Reading a Minibinder Interface on an Acyl-CoA Thioester Hydrolase

The target is an acyl-CoA thioester hydrolase from Bacillaceae, a member of an enzyme family that splits the thioester bond between an acyl group and coenzyme A. The sequence used here may be one domain of it.

Target sequence: MTTTHEIEVYVRFCETDAVGHVNNTSHFLYLEEARTKLFKILYPNRSSSLSFLIVSIQCDYVAQAYADETLKVASHVSKIGTKSFTISQILSNANTGKIIATASAVMVCYSHVEEKTVIIPPDLRMNLEEHLFAK

The binder is a minibinder of 63 residues.

Starting design: QDDPDVIRVSIRVPWDDEGNPVKLRVSATRGGEEVGVATQSNITARQIPELMQRAARAALRNQ

This is the structural model for those sequences.
């Protein structure tokens, strides 16, 4: 089953506030890293001609994370539209499973050659469907 | 029924018909109540990752 993609992220002290909590903005970086790595799997030949640009992102911060913890970002495709698709993500403690944050990001396909948004290419759509976990 | 300690950050980037971002709008709520908003216009697609971080930080300044 390949519907969910996971990465691990080690929390560094510089990513925490003075109290030792992970900054809320650092969560966006962890989520972005996970999406970037997933996109390399979904569309390995896209590096110069097609980009995935954010239309929206919603992130719920549920619990605190601390320096020296290892976190996990689990990502899957939750919706596929004509030009856009949605990645749903869970940031959790890799050791305990405690949920730290959840997120939903709507991405749109953008062609650098045509300089506009474009319909999801067929090969990308096939890979998105393989990662689709819709209820 | 939102958990009163849950902070939700929502970011919207509407795109025009030519494929350019129009603006970036960030809102933050705590327990369903808006605690911060930030908006930035005249942005480029290249700027979006950095702007999301800065706008989220600004919207959450007192949280």
């Amino acid at each position: 089953m390949t519907t969910t993609h996971e990465i691990e992220v080690y929390v560094r002290f510089c990513e925490t506030d003075a109290v030792g909590h992970v900054n809320n903005t650092s969560h966006f970086l962890y989520l972005e890293e996970a999406r970037t790595k997933l996109f390399k799997i979904l569309y390995p030949n896209r590096s110069s001609s097609l980009s995935f640009l954010i239309v929206s992102i919603q992130c719920d911060y549920v619990a605190q994370a601390y320096a020296d913890e290892t976190l996990k970002v689990a990502s899957h495709v939750s919706k596929i539209g004509t030009k856009s698709f949605t990645i749903s993500q869970i940031l959790s403690n890799a050791n305990t499973g405690k949920i730290i944050a959840t997120a939903s990001a709507v991405m749109v396909c953008y062609s650098h050659v045509e300089e506009k948004t474009v319909i999801i290419p067929p090969d990308l759509r096939m890979n998105l469907e393989e990662h689709l976990f819709a209820k | 029924q939102d958990d009163p300690d849950v902070i939700r950050v929502s970011i919207r980037v509407p795109w025009d018909d030519e494929g350019n971002p129009v603006k970036l709008r960030v809102s933050a709520t705590r327990g369903g109540e808006e605690v911060g908003v930030a908006t930035q216009s005249n942005i480029t697609a290249r700027q979006i990752p950095e702007l999301m971080q800065r706008a989220a930080r600004a919207a959450l300044r007192n949280q």

Structures and outcomes alike are computed: each reported effect on binding is a model's estimate, not a laboratory measurement.

The site on the target combines a helix, carrying Asn24, Thr25, Phe28, Glu32 and Arg35, with a strand running from Leu53 to Tyr61. Val108, Tyr110 and the stretch from Glu115 to Thr117 lie at one side. Much of this surface is greasy or aromatic, with charge at Glu32 and Asp60. The binder's first strand pairs with the target strand through backbone hydrogen bonds, its Trp15 sits against Leu53 and Val108, and its first helix rests over Phe28 and Ile54.

Each variant below is compared with the parent sequence, meaning the best design so far.

1. What does I7L do on the binder's first strand? Ile7 packs against the target's Tyr61 and shares a backbone hydrogen bond with it. Prediction: predicted affinity increases greatly, and Leu7 joins the parent sequence. The backbone bond stays, and Leu7 now reaches the target's Asn24 as well as Tyr61. The differently branched side chain probably fills this spot better.

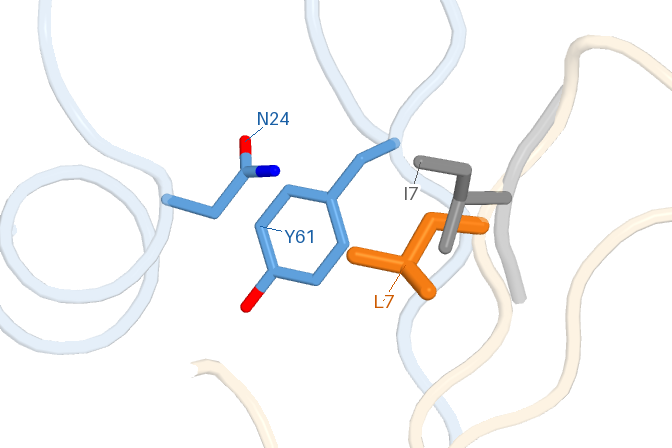
Close-up of I7L, with the old side chain gray, the new one orange and the target's Asn24 and Tyr61 blue. These views use one predicted model apiece and draw its polar contacts as dashes; only those that persist from model to model count as bonds in the text.

2. What if V9L on the strand is paired with A45M on the helix? Val9 packs on the target's Tyr61 and bonds through its backbone to Cys59, while Ala45 lies against Tyr110. Prediction: a sharp decrease in predicted affinity, so the parent sequence stands. Leu9 keeps the backbone bond but swaps Tyr61 for Phe28, and Met45 adds Leu53. Meanwhile the binder's Trp15 loses Val55, Val108 and Tyr110. Added bulk may disturb the fit, though the pair cannot be separated.

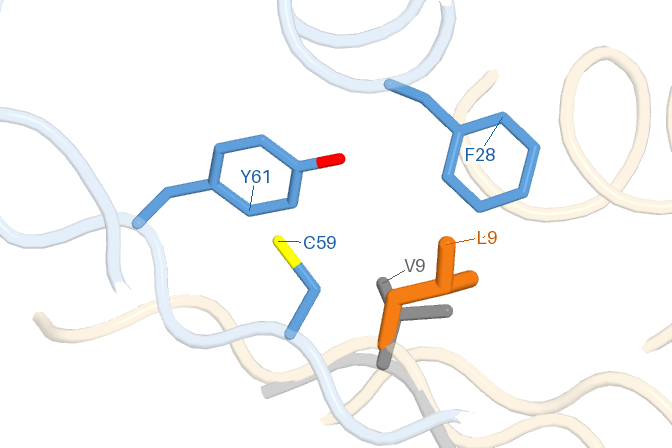
Close-up of V9L near the target's Phe28, Cys59 and Tyr61.

3. How does the interface take R12F together with I48V? Arg12, on the strand, lightly touches the target's Val55 and Ser56; Ile48, on the helix, brushes Leu53 and Ile54. Prediction: predicted affinity falls sharply, and neither edit is kept. Phe12 settles on Val55, but Val48 reaches only Ile54, and Trp15 lets go of Val108, Tyr110 and Thr117. The lost aromatic packing is a likely cost; which edit brings it about is unclear.

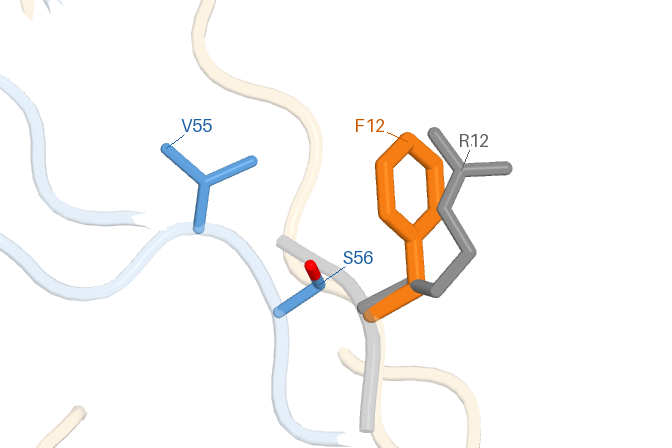
Close-up of R12F beside the target's Val55 and Ser56.

4. Can I11V and W15F work together? Ile11 packs on the target's Phe28 and Ile57, with a backbone bond to Ile57. Trp15 covers Leu53, Val55, Val108, Tyr110 and Thr117, and its side chain hydrogen-bonds to the backbone of Ile54. Prediction: predicted affinity decreases, and the parent sequence is unchanged. Val11 keeps only its backbone bond, while Phe15 loses Leu53, Val108 and the hydrogen bond. Phenylalanine has no polar group to make that bond, which probably contributes.

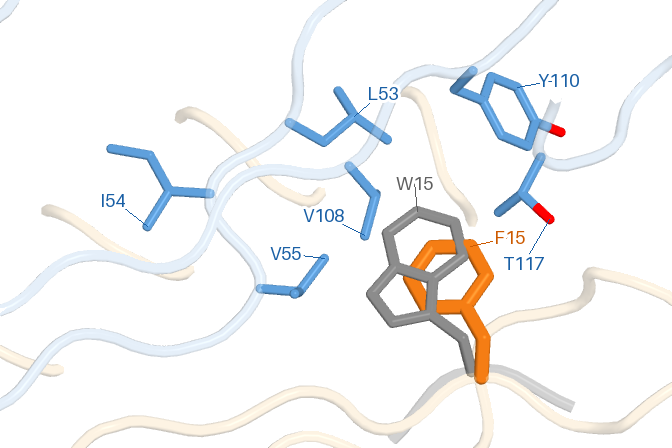
Close-up of W15F with the target's Leu53, Ile54, Val55, Val108, Tyr110 and Thr117.

5. Does one extra carbon matter in V9I? Val9 rests on the target's Tyr61 and holds a backbone bond to Cys59. Prediction: predicted affinity hardly changes, so valine stays. Ile9 makes the same contacts, as might be expected from two similar greasy side chains.

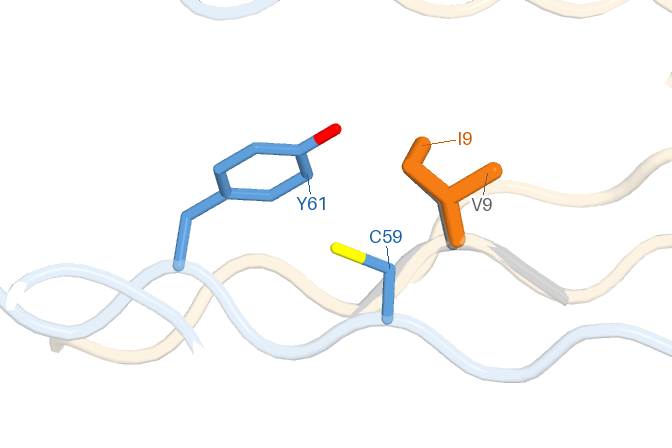
Close-up of V9I next to the target's Cys59 and Tyr61.

6. What comes of L24M on the binder's second strand, where Leu24 has no lasting contact with the target? Prediction: about the same predicted affinity, and the parent sequence carries on. Met24 only grazes the target's Ile54. A position so far from the main contacts probably has little say in binding.

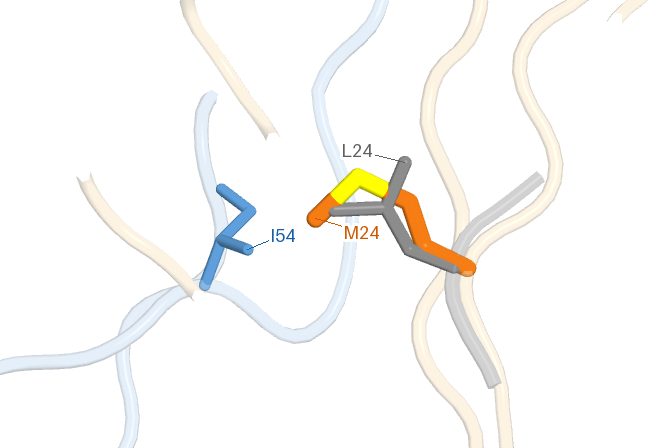
Close-up of L24M and the target's Ile54.

7. What happens when I11L is joined by G19S? Ile11 packs on the target's Phe28 and Ile57 and bonds to Ile57 through its backbone; Gly19, in a loop, makes a backbone bond with Thr117. Prediction: predicted affinity drops steeply, and both edits are set aside. The model cannot place this variant with confidence, so its new contacts cannot be read. Either edit, or both, could be responsible.

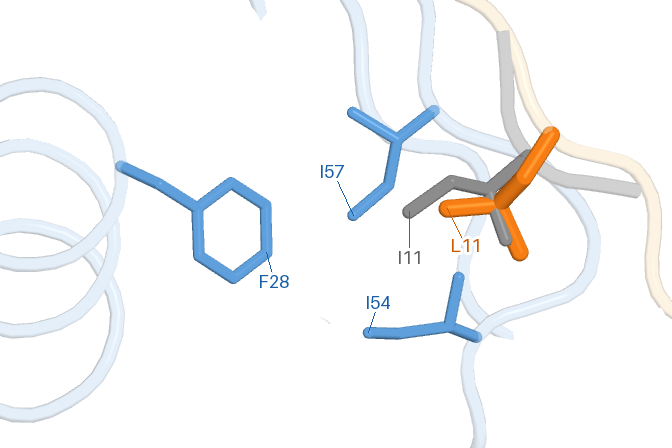
Close-up of I11L near the target's Phe28, Ile54 and Ile57.

8. Would an acid suit the helix, as in M52D? Met52 packs on the target's Phe28 and Ile54. Prediction: a decrease in predicted affinity, leaving methionine in place. Asp52 still meets Ile54 but loses Phe28 and sits close to the target's Glu32. Two negative charges repel, and a greasy contact is gone, which plausibly accounts for the drop.

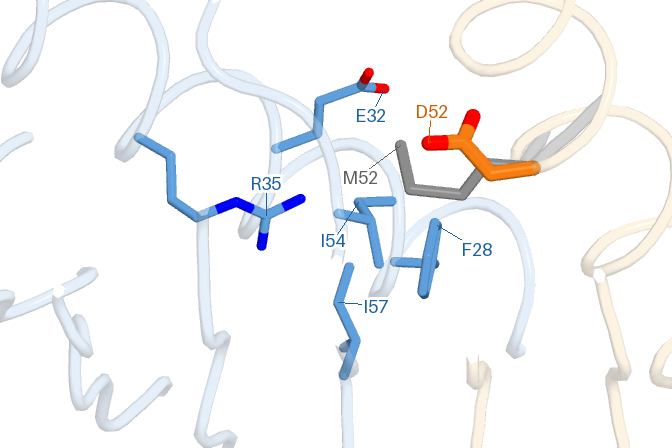
Close-up of M52D with the target's Phe28, Glu32, Arg35, Ile54 and Ile57.

9. Is one positive charge as good as another in R57K? Arg57, on the helix, makes slight contact with the target's Thr25. Prediction: predicted affinity stays about level, so arginine is retained. Lys57 packs more firmly on Thr25, and the backbone of the binder's Gln63 gains a hydrogen bond to Asn24. Both side chains are long and positively charged, which may be why the swap is neutral.

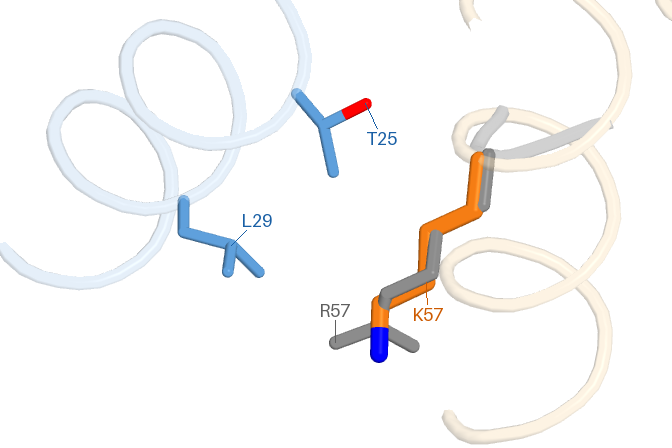
Close-up of R57K around the target's Thr25 and Leu29.

10. Can a helix position turn polar, as in I48T? Ile48 lightly touches the target's Leu53 and Ile54. Prediction: predicted affinity decreases sharply, and isoleucine remains. Thr48 has no lasting contact, and Trp15 loses Val108, Tyr110 and Thr117, despite new packing by Val9 on Phe28 and Ala45 on Leu53. Threonine is smaller and more polar, so it probably supports this greasy region poorly.

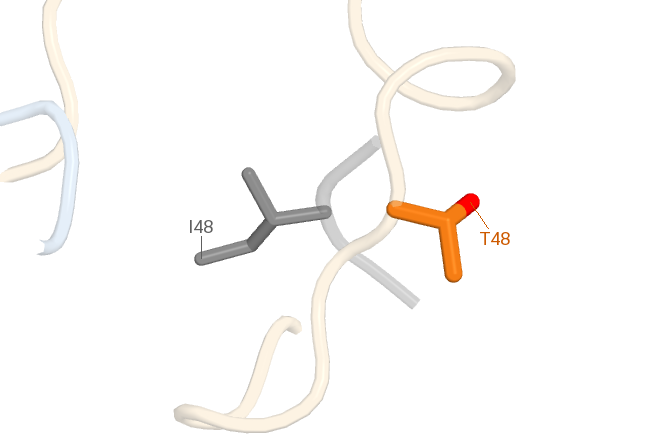
Close-up of I48T, the old binder laid onto the new pose, with no target residue close enough to be drawn.

11. What does R46I cost or gain by removing a charge from the helix? Arg46 just meets the target's His112. Prediction: no real change in predicted affinity, and the parent sequence continues. Ile46 touches His112 just as lightly, though the binder's Ala56 loses Phe28. The slight contact here probably leaves little at stake.

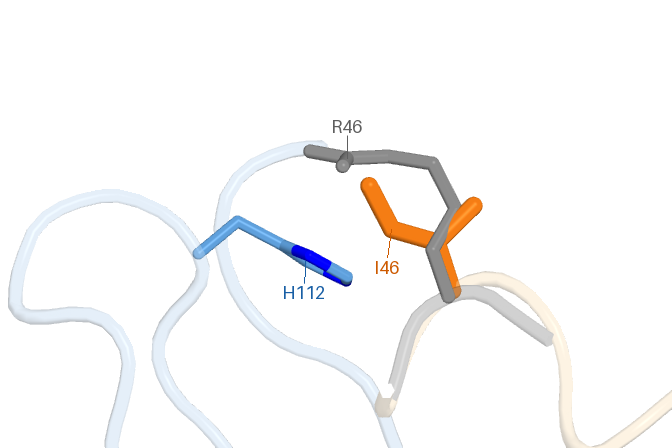
Close-up of R46I beside the target's His112.

12. Does an aromatic ring help in M52F? Met52 lies on the target's Phe28 and Ile54. Prediction: predicted affinity goes down, and methionine holds its place. Phe52 keeps both contacts and adds Ile57, while Leu60 gains Phe28 and Tyr61; Ile11, however, loses Phe28. On balance the contacts do not explain the decrease.

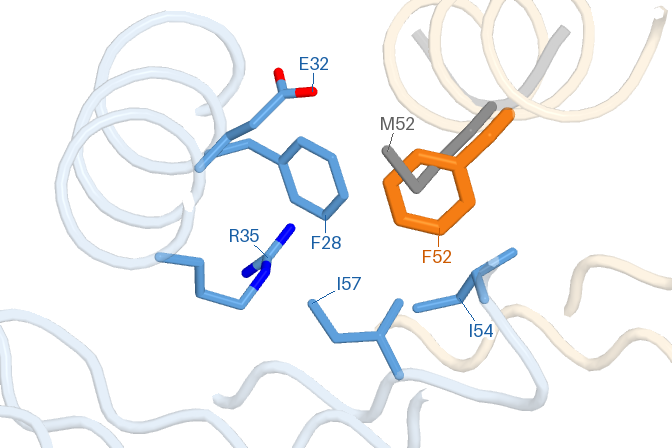
Close-up of M52F with the target's Phe28, Glu32, Arg35, Ile54 and Ile57.

13. What if L7I is combined with E18D? Leu7 packs on the target's Asn24 and Tyr61 and has a backbone bond to Tyr61; Glu18, in a loop, slightly touches Lys116. Prediction: a steep decrease in predicted affinity, so Leu7 and Glu18 stay. Ile7 keeps only the backbone bond, and Asp18 touches Lys116 as before. Trp15 loses its bond to the backbone of Ile54, and Gly19 its bond to Thr117. Losing leucine's packing is a likely part of the cause, given the first variant, but E18D is not tested alone.

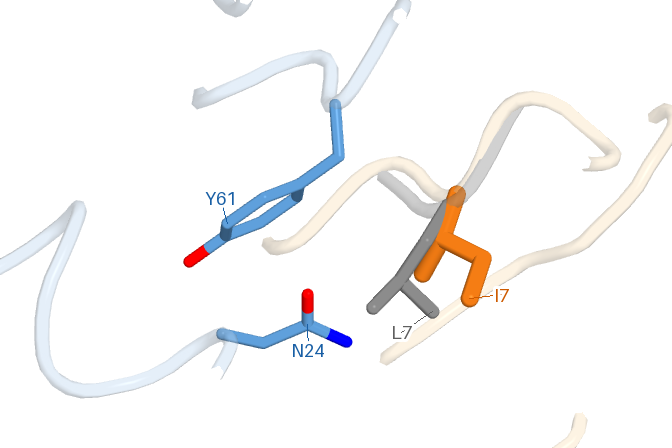
Close-up of L7I near the target's Asn24 and Tyr61.

14. How do G19R and L60M fare as a pair? Gly19 shares a backbone bond with the target's Thr117, and Leu60, on the helix, packs on Asn24. Prediction: predicted affinity falls a long way, and the pair is dropped. No reliable placement emerges, so the new contacts stay unknown. A large side chain replacing glycine may not fit, but L60M could also contribute.

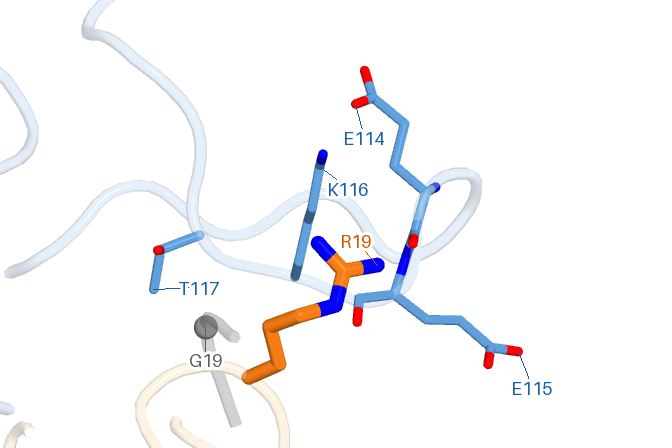
Close-up of G19R, the variant laid onto the earlier design's pose, with the target's Glu114, Glu115, Lys116 and Thr117.

15. And I11V with G19D? Ile11 packs on the target's Phe28 and Ile57 and bonds to Ile57 by its backbone, while Gly19 bonds to Thr117 in the same way. Prediction: predicted affinity decreases strongly, and the parent sequence survives. The binder shifts on the target. Val11 keeps its backbone bond but not its packing, and Asp19 has no lasting contact. Losing the Thr117 bond is a plausible cost, though two edits changed at once.

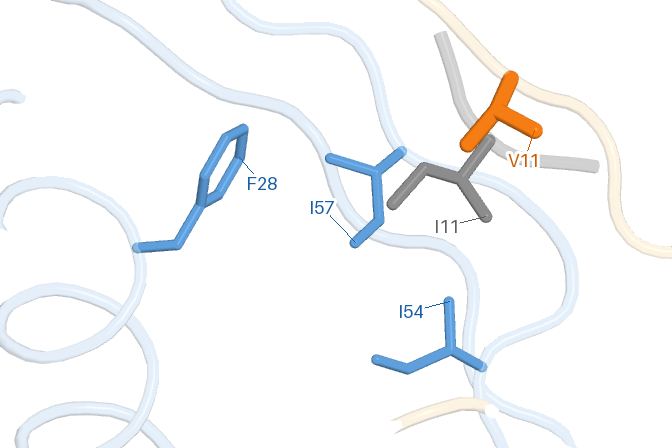
Close-up of I11V with the target's Phe28, Ile54 and Ile57.

16. What do I48L and M52Y do side by side on the helix? Ile48 slightly touches the target's Leu53 and Ile54, and Met52 packs on Phe28 and Ile54. Prediction: little movement in predicted affinity, so neither edit is adopted. Leu48 touches the same residues; Tyr52 adds Ile57 and hydrogen bonds to Glu32 and Arg35. Tyrosine's polar group may offset the cost of a ring here, but the edits could also mask each other.

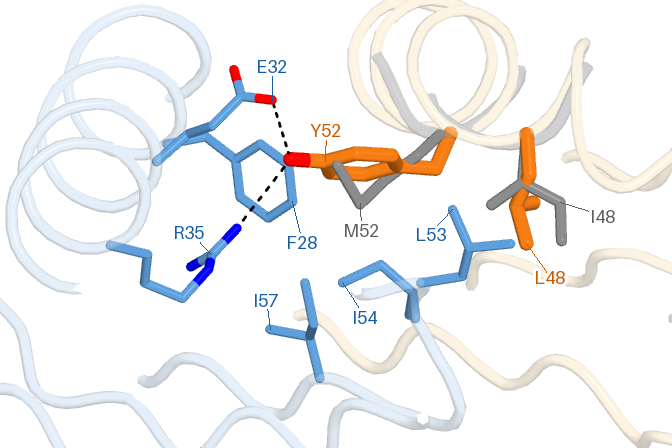
Close-up of M52Y and I48L with the target's Phe28, Glu32, Arg35, Leu53, Ile54 and Ile57.

17. Is there room for V6I just before the strand? Val6 packs on the target's Asp60 and Val62. Prediction: predicted affinity remains much the same, and valine is kept. Ile6 holds both contacts, and the backbone of Gln63 gains a hydrogen bond to Asn24. The two side chains are alike enough that a neutral result is unsurprising.

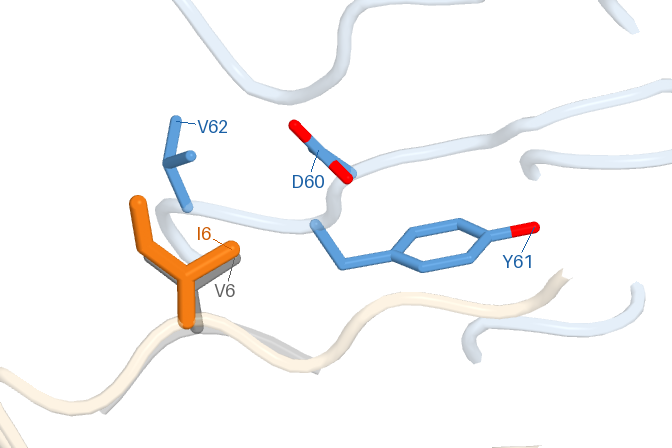
Close-up of V6I beside the target's Asp60, Tyr61 and Val62.

18. What follows from A45S plus Q63R? Ala45 packs on the target's Tyr110, and Gln63, at the binder's end, lightly touches Asn24. Prediction: predicted affinity declines sharply, and the parent sequence is untouched. Neither new residue keeps a lasting contact, and Trp15 loses Val55, Val108 and Tyr110. Serine's polarity may suit the aromatic Tyr110 less well, but the edits' shares are unknown.

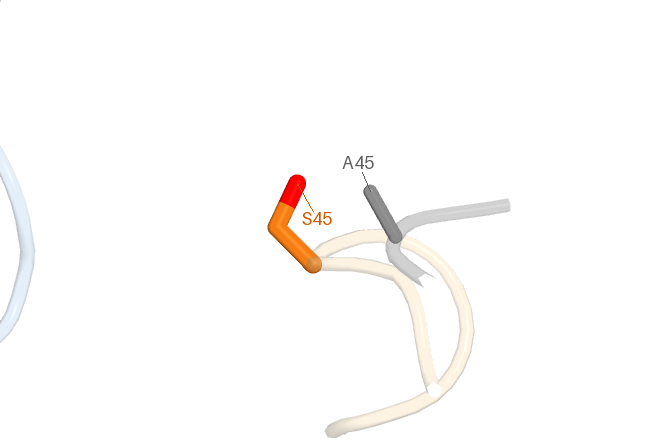
Close-up of A45S, the old binder laid onto the new pose, with no target residue close enough to be drawn.

19. What happens if I11V comes with W15Y? Ile11 packs on the target's Phe28 and Ile57 and has a backbone bond to Ile57. Trp15 packs on Leu53, Val55, Val108, Tyr110 and Thr117, and its side chain bonds to the backbone of Ile54. Prediction: predicted affinity increases, and both edits enter the parent sequence. Val11 keeps every contact. Tyr15 gives up Tyr110 but retains the rest, including the hydrogen bond, while the binder's Asn20 gains hydrogen bonds to Tyr110 and to the backbone of Glu115. A ring with a polar group probably suits this spot, though the gain belongs to the pair.

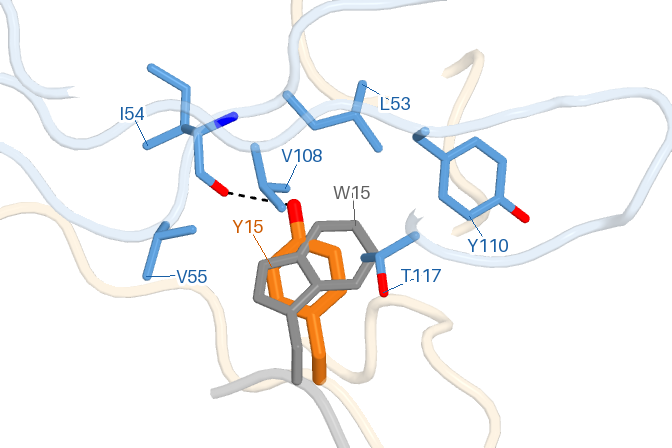
Close-up of W15Y with the target's Leu53, Ile54, Val55, Val108, Tyr110 and Thr117.

That variant is the best design overall. It carries I7L, I11V and W15Y, and its predicted affinity is far above that of the starting design.

Final design: QDDPDVLRVSVRVPYDDEGNPVKLRVSATRGGEEVGVATQSNITARQIPELMQRAARAALRNQ

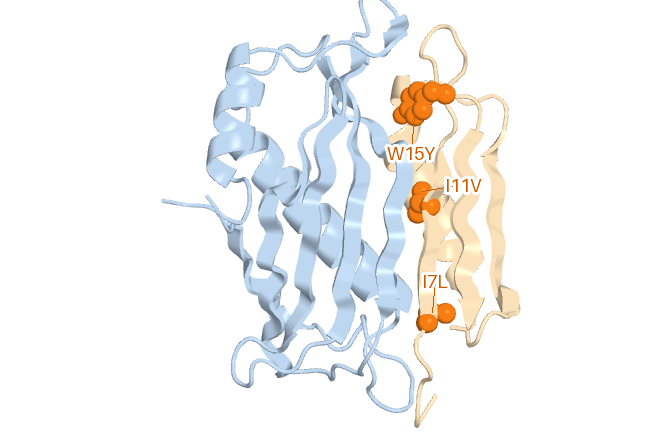
The whole final complex, target pale blue and binder pale orange, with the side chains that differ from the start as orange spheres.

What does this target want from a binder? The predictions favor a first strand that keeps its backbone bonds to the target's Val55, Ile57, Cys59 and Tyr61 and carries greasy side chains. Leucine is preferred to isoleucine at position 7. Valine and isoleucine are interchangeable at position 9, and valine is acceptable at 11; leucine at either place appears only in paired variants that score much worse.

Position 15 favors an aromatic ring that can also hydrogen-bond to the backbone of Ile54, as tyrosine and tryptophan do and phenylalanine cannot. Glycine looks safest at 19, since serine, arginine and aspartate all accompany steep losses, though always beside another edit.

On the helix, position 48 favors a greasy side chain: threonine alone is costly, and leucine is tolerated alongside M52Y. Methionine serves well at 52, where an acid near Glu32 is best avoided and phenylalanine also loses ground, for reasons the contacts leave open. Alanine is the cautious choice at 45, facing Tyr110, and either positive residue works at 57. Positions 6, 24 and 46 tolerate the single changes tried, so they offer freedom rather than predicted gains.